Our target is a glutathione peroxidase from the Pucciniales, the rust fungi, and the chain we use may be just one domain of it. The site spans several helices, a short stretch of strand and nearby loops, mixing charged side chains with hydrophobic ones. Our binder is a nanobody of 122 residues. Every structure and binding outcome here comes from computation, with nothing measured at the bench.

Here is the target: MTSQAIKNKVEDAISDHAIIVFSKSHCPYCNSTKKTFKEFNQEIHVVELDQCEDGAEQQAYLKTKTGQGTVPNIFIHKTHIGGNSDLQQLKEKGELRNLFR

And here is the starting nanobody: QVQLQESGGGLVQAGGSLRLSCAASGSISSIFRMGWYRQAPGKEREFVATIRRGGLTDYADSVKGRFTISRDNAKNTVYLQMNSLKPEDTAVYYCAVLAYATGEDGRLAEYWGQGTQVTVSS

Modelled complex:
């Protein structure tokens, strides 16, 4: 069971940032996600779950919230986008820029 | 605007089945993802299942093999077939749709239904 404090922390982070990526510092897919946002000149907030004492708990809450237990776990304007493959699919179809507005 | 209406909830005995439907109406240009979420009293809302544009589905571990999500693109409707129901499946089930509304300048928005009660008696 994910504690209320973890829920509040994750929800506040999602609410406080236009683009937030829950990440692990050595994950190649996370790096690809970061590069994609840089390509589109978008500032992002990154939470490196492997560098947080409560990272596993945050990741478990995100899985309960979204169904996704993996990183990168991407939110744009509070909307859950998914992982790197979801982001790349939106980019390839020319739909990604529409999300930043 | 886009509106979502869930239906198909009710009372069922353990081991039974229900089929939930969620019809999206209003000015919708395209749908990126449709899904089902549930909330039991005193608990956090949790993911149940999604279906993406292109048909890719995903399920919570607790419902895999028992629930099947599907969609009818012509009707902008998503379904949740719930088999082998258990008392722990008791919750209000919410439909959520991530979509571009007609006339929206490129914004993807998430729309939620009012919820439908599913009660599974032992």
């Amino acid at each position: 069971m994910t504690s209320q404090a973890i829920k509040n922390k994750v929800e506040d982070a999602i609410s406080d940032h236009a683009i937030i990526v829950f990440s692990k510092s050595h994950c190649p897919y996370c790096n690809s996600t970061k590069k994609t946002f840089k390509e589109f000149n978008q500032e992002i907030h990154v939470v490196e779950l492997d560098q947080c004492e409560d990272g596993a708990e945050q990741q478990a809450y995100l899985k309960t919230k979204t169904g996704q237990g993996t990183v990168p776990n991407i939110f744009i304007h509070k909307t859950h986008i998914g992982g790197n493959s979801d982001l790349q699919q939106l980019k390839e179809k020319g739909e990604l820029r529409n999300l930043f507005r | 605007q886009v509106q979502l209406q869930e239906s198909g909830g009710g009372l069922v005995q353990a081991g039974g089945s229900l089929r939930l439907s969620c019809a999206a109406s209003g000015s919708i240009s395209s749908i990126f993802r449709m899904g089902w979420y549930r909330q039991a009293p005193g608990k956090e809302r949790e993911f149940v299942a999604t279906i993406r544009r292109g048909g890719l589905t995903d399920y919570a571990d607790s419902v895999k093999g028992r629930f099947t999500i599907s969609r009818d693109n012509a009707k902008n409707t998503v379904y949740l077939q719930m088999n082998s129901l258990k008392p722990e499946d008791t919750a209000v089930y919410y439909c959520a749709v991530l979509a571009y509304a007609t006339g929206e300048d490129g914004r993807l928005a998430e729309y939620w239904g009012q919820g439908t009660q599913v009660t599974v008696s032992s």

We number each chain sequentially, without an antibody numbering scheme. In the starting model, all three of the nanobody's CDR loops touch the target, as does part of its framework. We make each mutant from the best design so far, which we call the template, and compare it with that template.

## Mutant 1: Arg33Lys

We begin in CDR1 with Arg33Lys, which is predicted to diminish binding. The template's arginine hydrogen-bonds to the backbone of target His80, in the strand, while the mutant has no reliable pose. Lysine keeps the charge, so arginine's longer reach and flat, hydrogen-bonding tip probably matter. We keep the template.

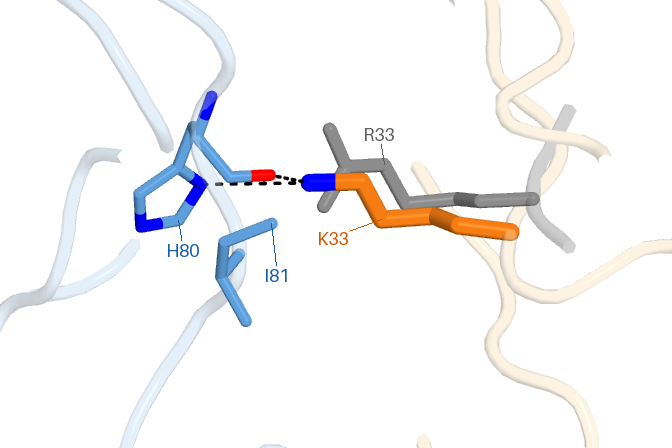
Arg33Lys beside target His80 and Ile81, with the old side chain in gray, the new one in orange and target residues in blue. Throughout, dashed lines are the polar contacts of just the one model drawn; only those that persist from model to model count as bonds in the text.

## Mutant 2: Arg52Ile

For Arg52Ile, in CDR2, the predicted effect is negative. The arginine forms a salt bridge with Asp86 on a target helix. Isoleucine cannot do that and apparently offers too little in exchange. The model no longer places the nanobody with confidence, and we drop the swap.

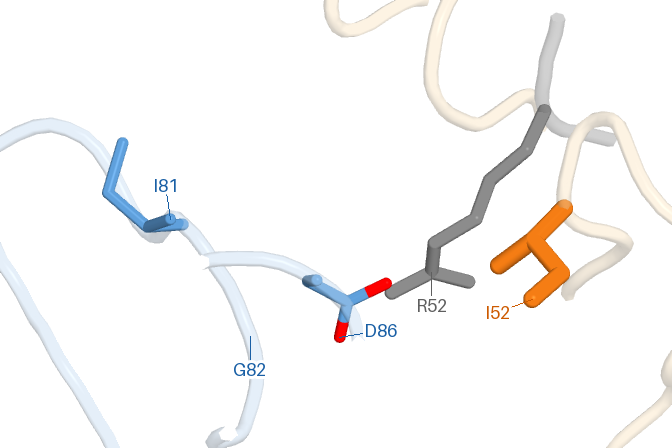
Arg52Ile near target Ile81, Gly82 and Asp86.

## Mutant 3: Leu98Tyr

In CDR3, Leu98Tyr is predicted to diminish binding sharply. The leucine rests against Thr79 of the target's strand. With tyrosine we get no dependable pose, perhaps because its longer, rigid ring cannot fit the same space. Leucine stays.

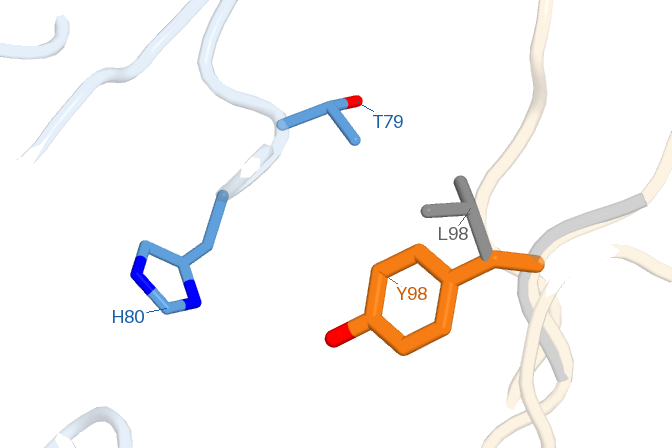
Leu98Tyr overlaid on the template's pose, with target Thr79 and His80.

## Mutant 4: Arg33Leu/Gly106Gln

Arg33Leu/Gly106Gln pairs a CDR1 swap with one in CDR3, and the predicted effect is strongly negative. Leucine cannot make the side-chain hydrogen bond to target His80, while glutamine adds bulk where glycine only grazes target Asn98. The binding arrangement becomes uncertain. Either swap could be responsible, and we keep neither.

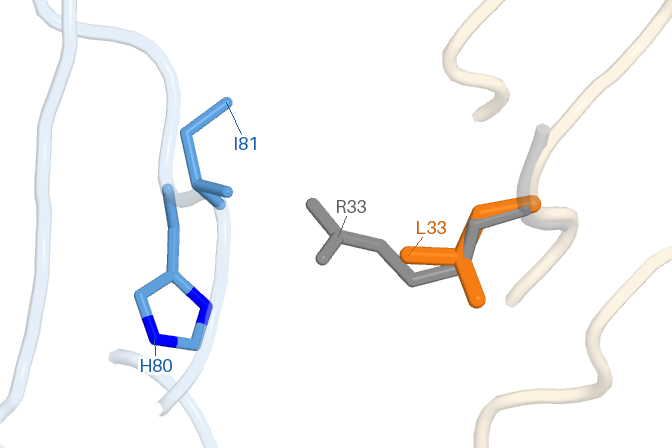
Arg33Leu overlaid on the template's pose, with target His80 and Ile81.

## Mutant 5: Arg107Lys

Arg107Lys, in CDR3, leaves predicted binding essentially unchanged. The arginine hydrogen-bonds to the backbone of target Arg101, whereas lysine simply lies against that residue. This particular hydrogen bond therefore seems dispensable, at least with another long, positive side chain in place. With nothing gained, the template stands.

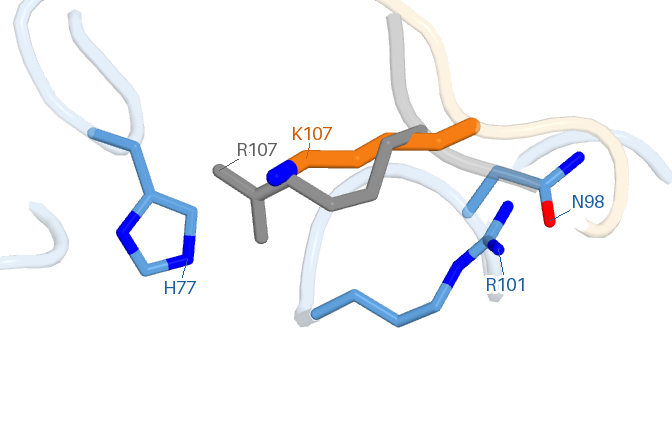
Arg107Lys among target His77, Asn98 and Arg101.

## Mutant 6: Arg52Thr

Back in CDR2, Arg52Thr is predicted to diminish binding. The salt bridge to target Asp86 is given up, and no clear pose emerges. Threonine can hydrogen-bond, but it is probably too short to stand in for arginine here. We set it aside.

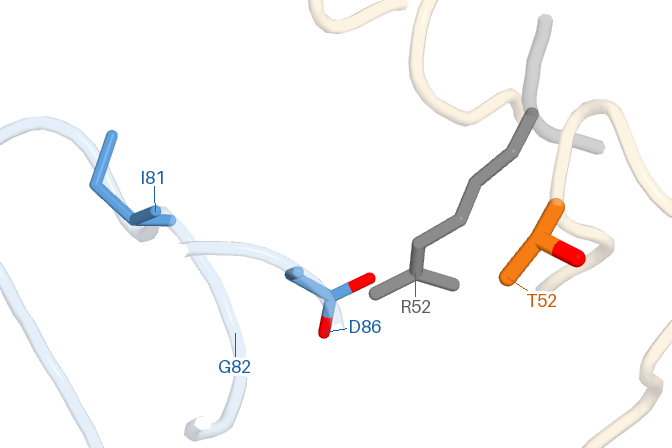
Arg52Thr with target Ile81, Gly82 and Asp86.

## Mutant 7: Arg33Met/Leu108Ile

With Arg33Met/Leu108Ile, the predicted effect is negative and large. Methionine is long but has no donor for the backbone of target His80. In CDR3, isoleucine shifts the branch point of a side chain that packs against target Leu99. The pose is unresolved, and we cannot divide the blame between the swaps. Both are discarded.

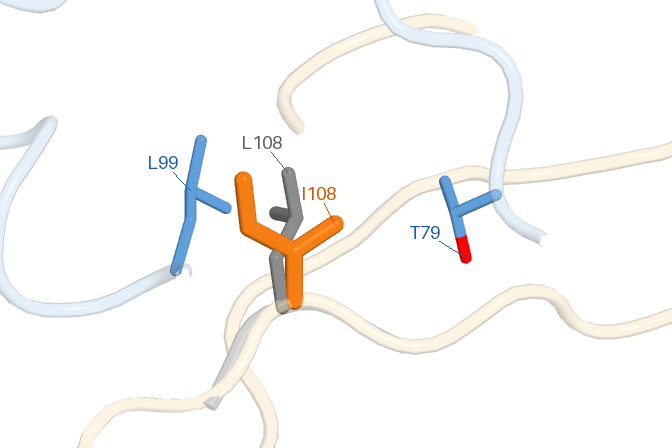
Leu108Ile overlaid on the template's pose, with target Thr79 and Leu99.

## Mutant 8: Arg52Leu

Arg52Leu is predicted to diminish binding substantially. Like isoleucine, leucine trades the salt bridge with target Asp86 for a branched hydrocarbon, and the model cannot settle on a pose. The contacts do not tell us why leucine fares worse than its isomer. The template is unchanged.

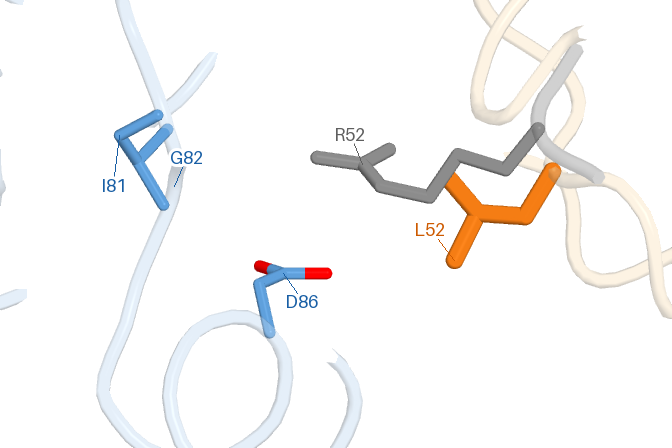
Arg52Leu facing target Ile81, Gly82 and Asp86.

## Mutant 9: Arg52Pro

Next comes Arg52Pro, and its predicted effect is negative. Proline has no charge to offer target Asp86 and little reach, and it may also constrain the backbone of CDR2. We have no trustworthy pose to inspect, and we stay with the template.

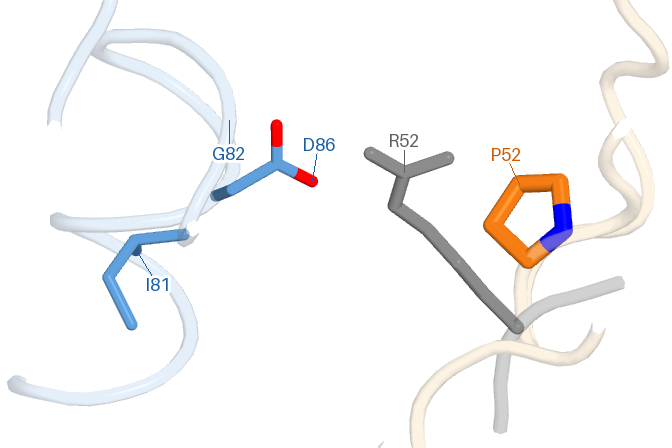
Arg52Pro alongside target Ile81, Gly82 and Asp86.

## Mutant 10: Asp58Asn

Further along CDR2, Asp58Asn is predicted to boost binding. The aspartate has no consistent contact with the target, but asparagine hydrogen-bonds to the backbone of Gly67 in a target loop. The two side chains are nearly the same size, so the likely benefit comes from replacing a negative charge with an amide that can donate a hydrogen bond. This mutant becomes the template.

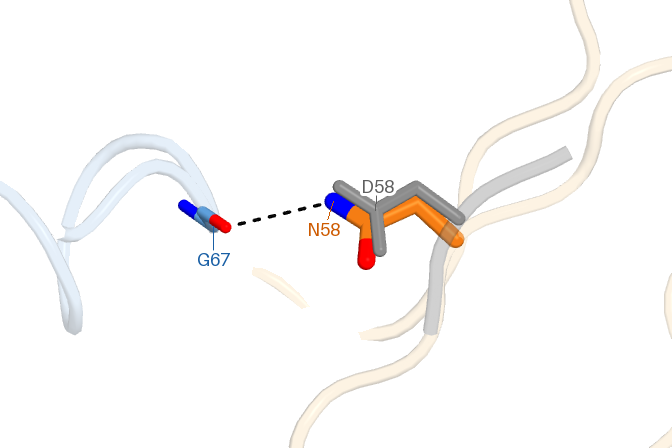
Asp58Asn next to target Gly67.

## Mutant 11: Phe32Gln

In CDR1, Phe32Gln has a strongly negative predicted effect. The phenylalanine packs against Leu90 on a target helix, and with glutamine the placement of the nanobody becomes doubtful. A flexible, polar side chain is presumably a poor cover for that hydrophobic surface. We retain the ring.

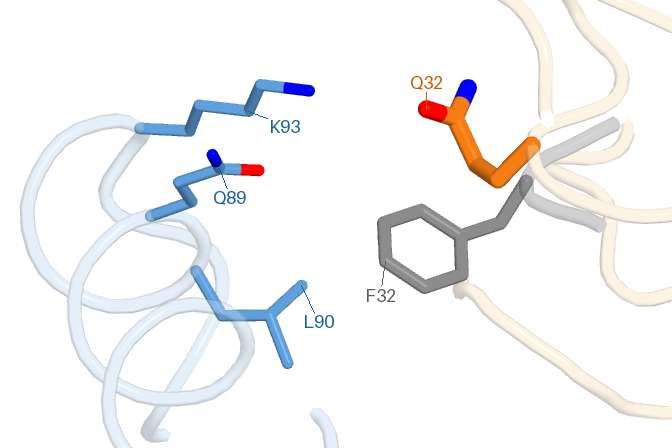
Phe32Gln near target Gln89, Leu90 and Lys93.

## Mutant 12: Arg107Gln

Arg107Gln is predicted to diminish binding. In the current template, the arginine lies against target His77 and hydrogen-bonds to the backbone of target Arg101, while glutamine only brushes target Asn98. Elsewhere, binder Arg53 gains contact with target Lys93, but framework Glu44 loses its salt bridge to target Lys7. Since lysine is tolerated at 107, length or positive charge may be what counts. We keep arginine.

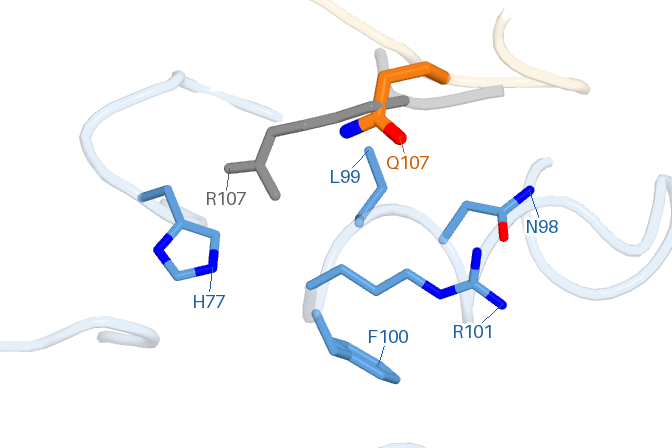
Arg107Gln with the target's His77, Asn98, Leu99, Phe100 and Arg101.

## Mutant 13: Phe32Thr

Phe32Thr is predicted to diminish binding markedly. The ring that covers target Leu90 gives way to a small, partly polar side chain, and no convincing pose remains. Together with the glutamine result, this suggests that position 32 needs a large hydrophobic surface. The swap goes no further.

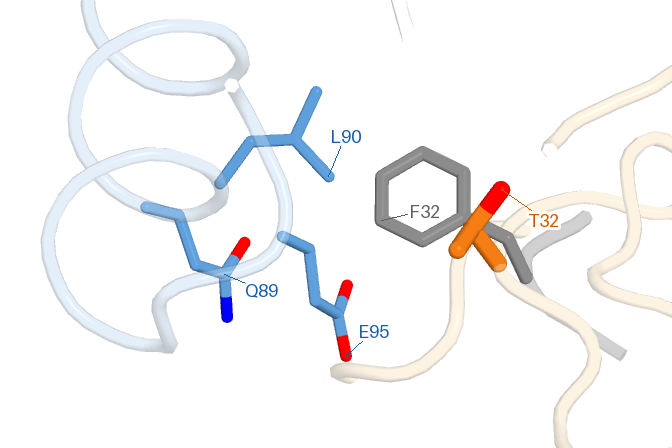
Phe32Thr beside target Gln89, Leu90 and Glu95.

## Mutant 14: Tyr100Phe

For Tyr100Phe, in CDR3, the predicted effect is positive. The tyrosine touches target Glu95 and hydrogen-bonds to it. Phenylalanine gives up that bond but packs against target Leu90 and Leu99 as well as Glu95, so losing the hydroxyl seems to let the ring settle onto the hydrophobic patch.

Other contacts shift too. Binder Phe47, Arg53 and Asn58 gain packing against target Lys65, Lys93 and Gly67, respectively. Binder Glu44 loses its packing on target Lys7, and Phe47 loses a backbone hydrogen bond to target Thr64. We carry Phe100 forward alongside Asn58.

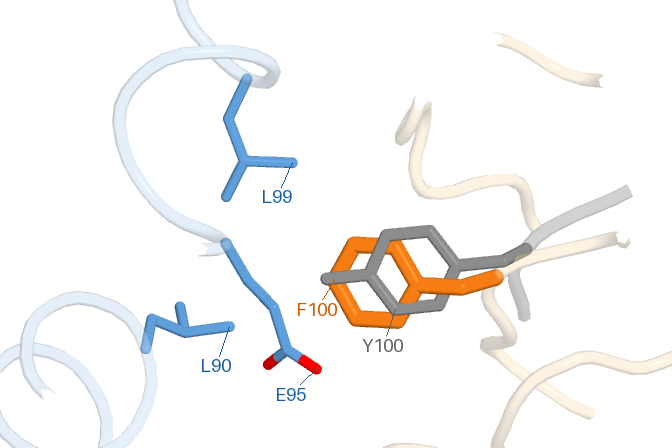
Tyr100Phe among target Leu90, Glu95 and Leu99.

## Mutant 15: Arg53Ser

Arg53Ser, in CDR2, is predicted to diminish binding. The arginine lies along target Lys93 and forms a salt bridge with target Glu95. Serine instead hydrogen-bonds to target Gln89, which apparently does not repay the loss. Binder Phe47 and Asn58 also lose their packing on target Lys65 and Gly67, although binder Lys64 no longer sits near the like charge of target Lys63. Arginine remains in the template.

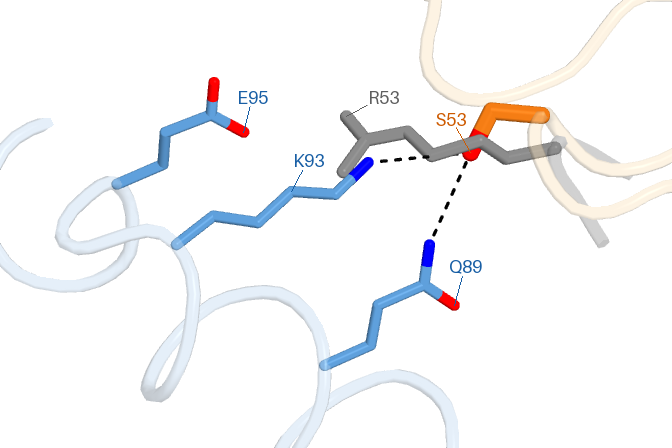
Arg53Ser with target Gln89, Lys93 and Glu95.

## Mutant 16: Arg52Phe/Leu56Ser

Arg52Phe/Leu56Ser changes CDR2 in two places and is predicted to boost binding. Arginine's salt bridge with target Asp86 goes, but phenylalanine keeps contact with that residue and also packs against target Ile81 and Gly82. Ser56 lightly touches Asp86, where leucine had no lasting target contact, and binder Asn58 gains packing on target Gln68.

A broad, flat ring may cover the strand in a way that isoleucine, threonine, leucine and proline cannot. However, those were tried on an earlier template, and neither of the present swaps is tested alone, so the credit belongs to the pair. Both enter the template.

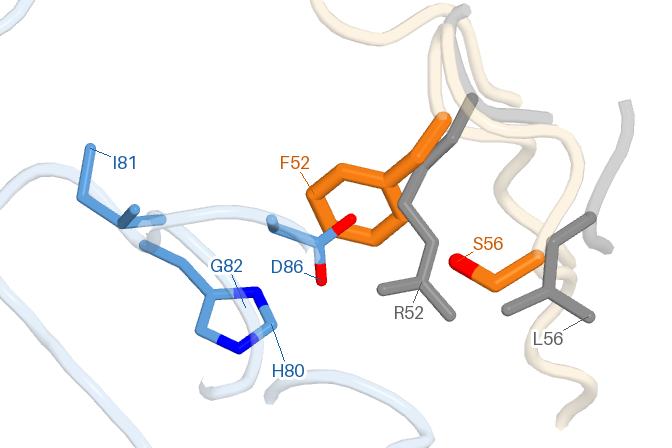
Arg52Phe/Leu56Ser near target His80, Ile81, Gly82 and Asp86.

## Mutant 17: Gly54Ser

With Gly54Ser, also in CDR2, the predicted effect is neutral. Glycine makes only a glancing contact with target Gln89, while serine hydrogen-bonds to target Asp86. The new bond may merely offset the cost of displacing water or restricting the loop, though the contacts alone cannot tell us. We keep glycine.

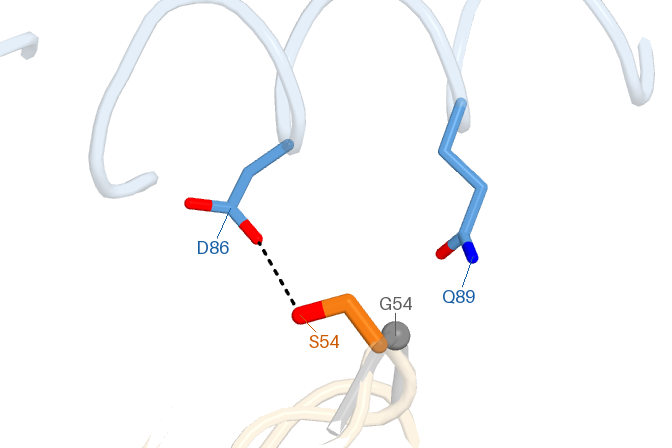
Gly54Ser beside target Asp86 and Gln89.

## What this target asks of a binder

Our best design is mutant 16, which carries Arg52Phe/Leu56Ser/Asp58Asn/Tyr100Phe. It is predicted to bind far better than the starting nanobody, and its interface is modelled with confidence.

Here is its sequence: QVQLQESGGGLVQAGGSLRLSCAASGSISSIFRMGWYRQAPGKEREFVATIFRGGSTNYADSVKGRFTISRDNAKNTVYLQMNSLKPEDTAVYYCAVLAFATGEDGRLAEYWGQGTQVTVSS

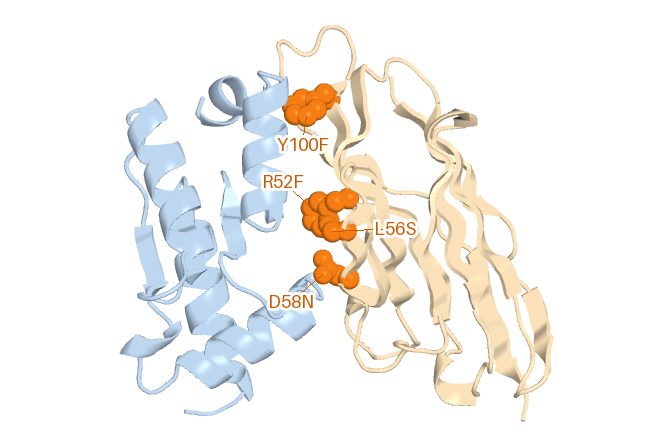
The whole final complex, with the target in pale blue, the binder in pale orange and the side chains that differ from the start as orange spheres.

The predictions favor aromatic rings over the target's hydrophobic surface. Binder Phe32 covers target Ile81 and Leu90, and binder Phe100 meets target Leu90, Glu95 and Leu99. Binder Phe52, in company with Ser56, lies across target Ile81, Gly82 and Asp86. Leucines at binder positions 98 and 108 complete the packing against target Thr79 and Leu99.

Around that core, they favor arginine at binder position 33 for the backbone of target His80, arginine at 53 for target Glu95, and a neutral amide at 58 against target Gly67 and Gln68. Position 107 accepts either arginine or lysine. Binder Phe47 rests on target Lys65 through Gly67, while binder Glu44, Asp61 and Asp105 form salt bridges with target Lys7, Lys63 and Arg101, though no swap tests these four positions.

The predictions argue against polar replacements at binder position 32, lysine at 33, aliphatic or small residues at 52, serine at 53, tyrosine at 98 and glutamine at 107. They also discourage adding or keeping a hydrogen bond for its own sake: one added at 54 brings no predicted gain, while at 100, broader hydrophobic packing is favored over the bond it replaces.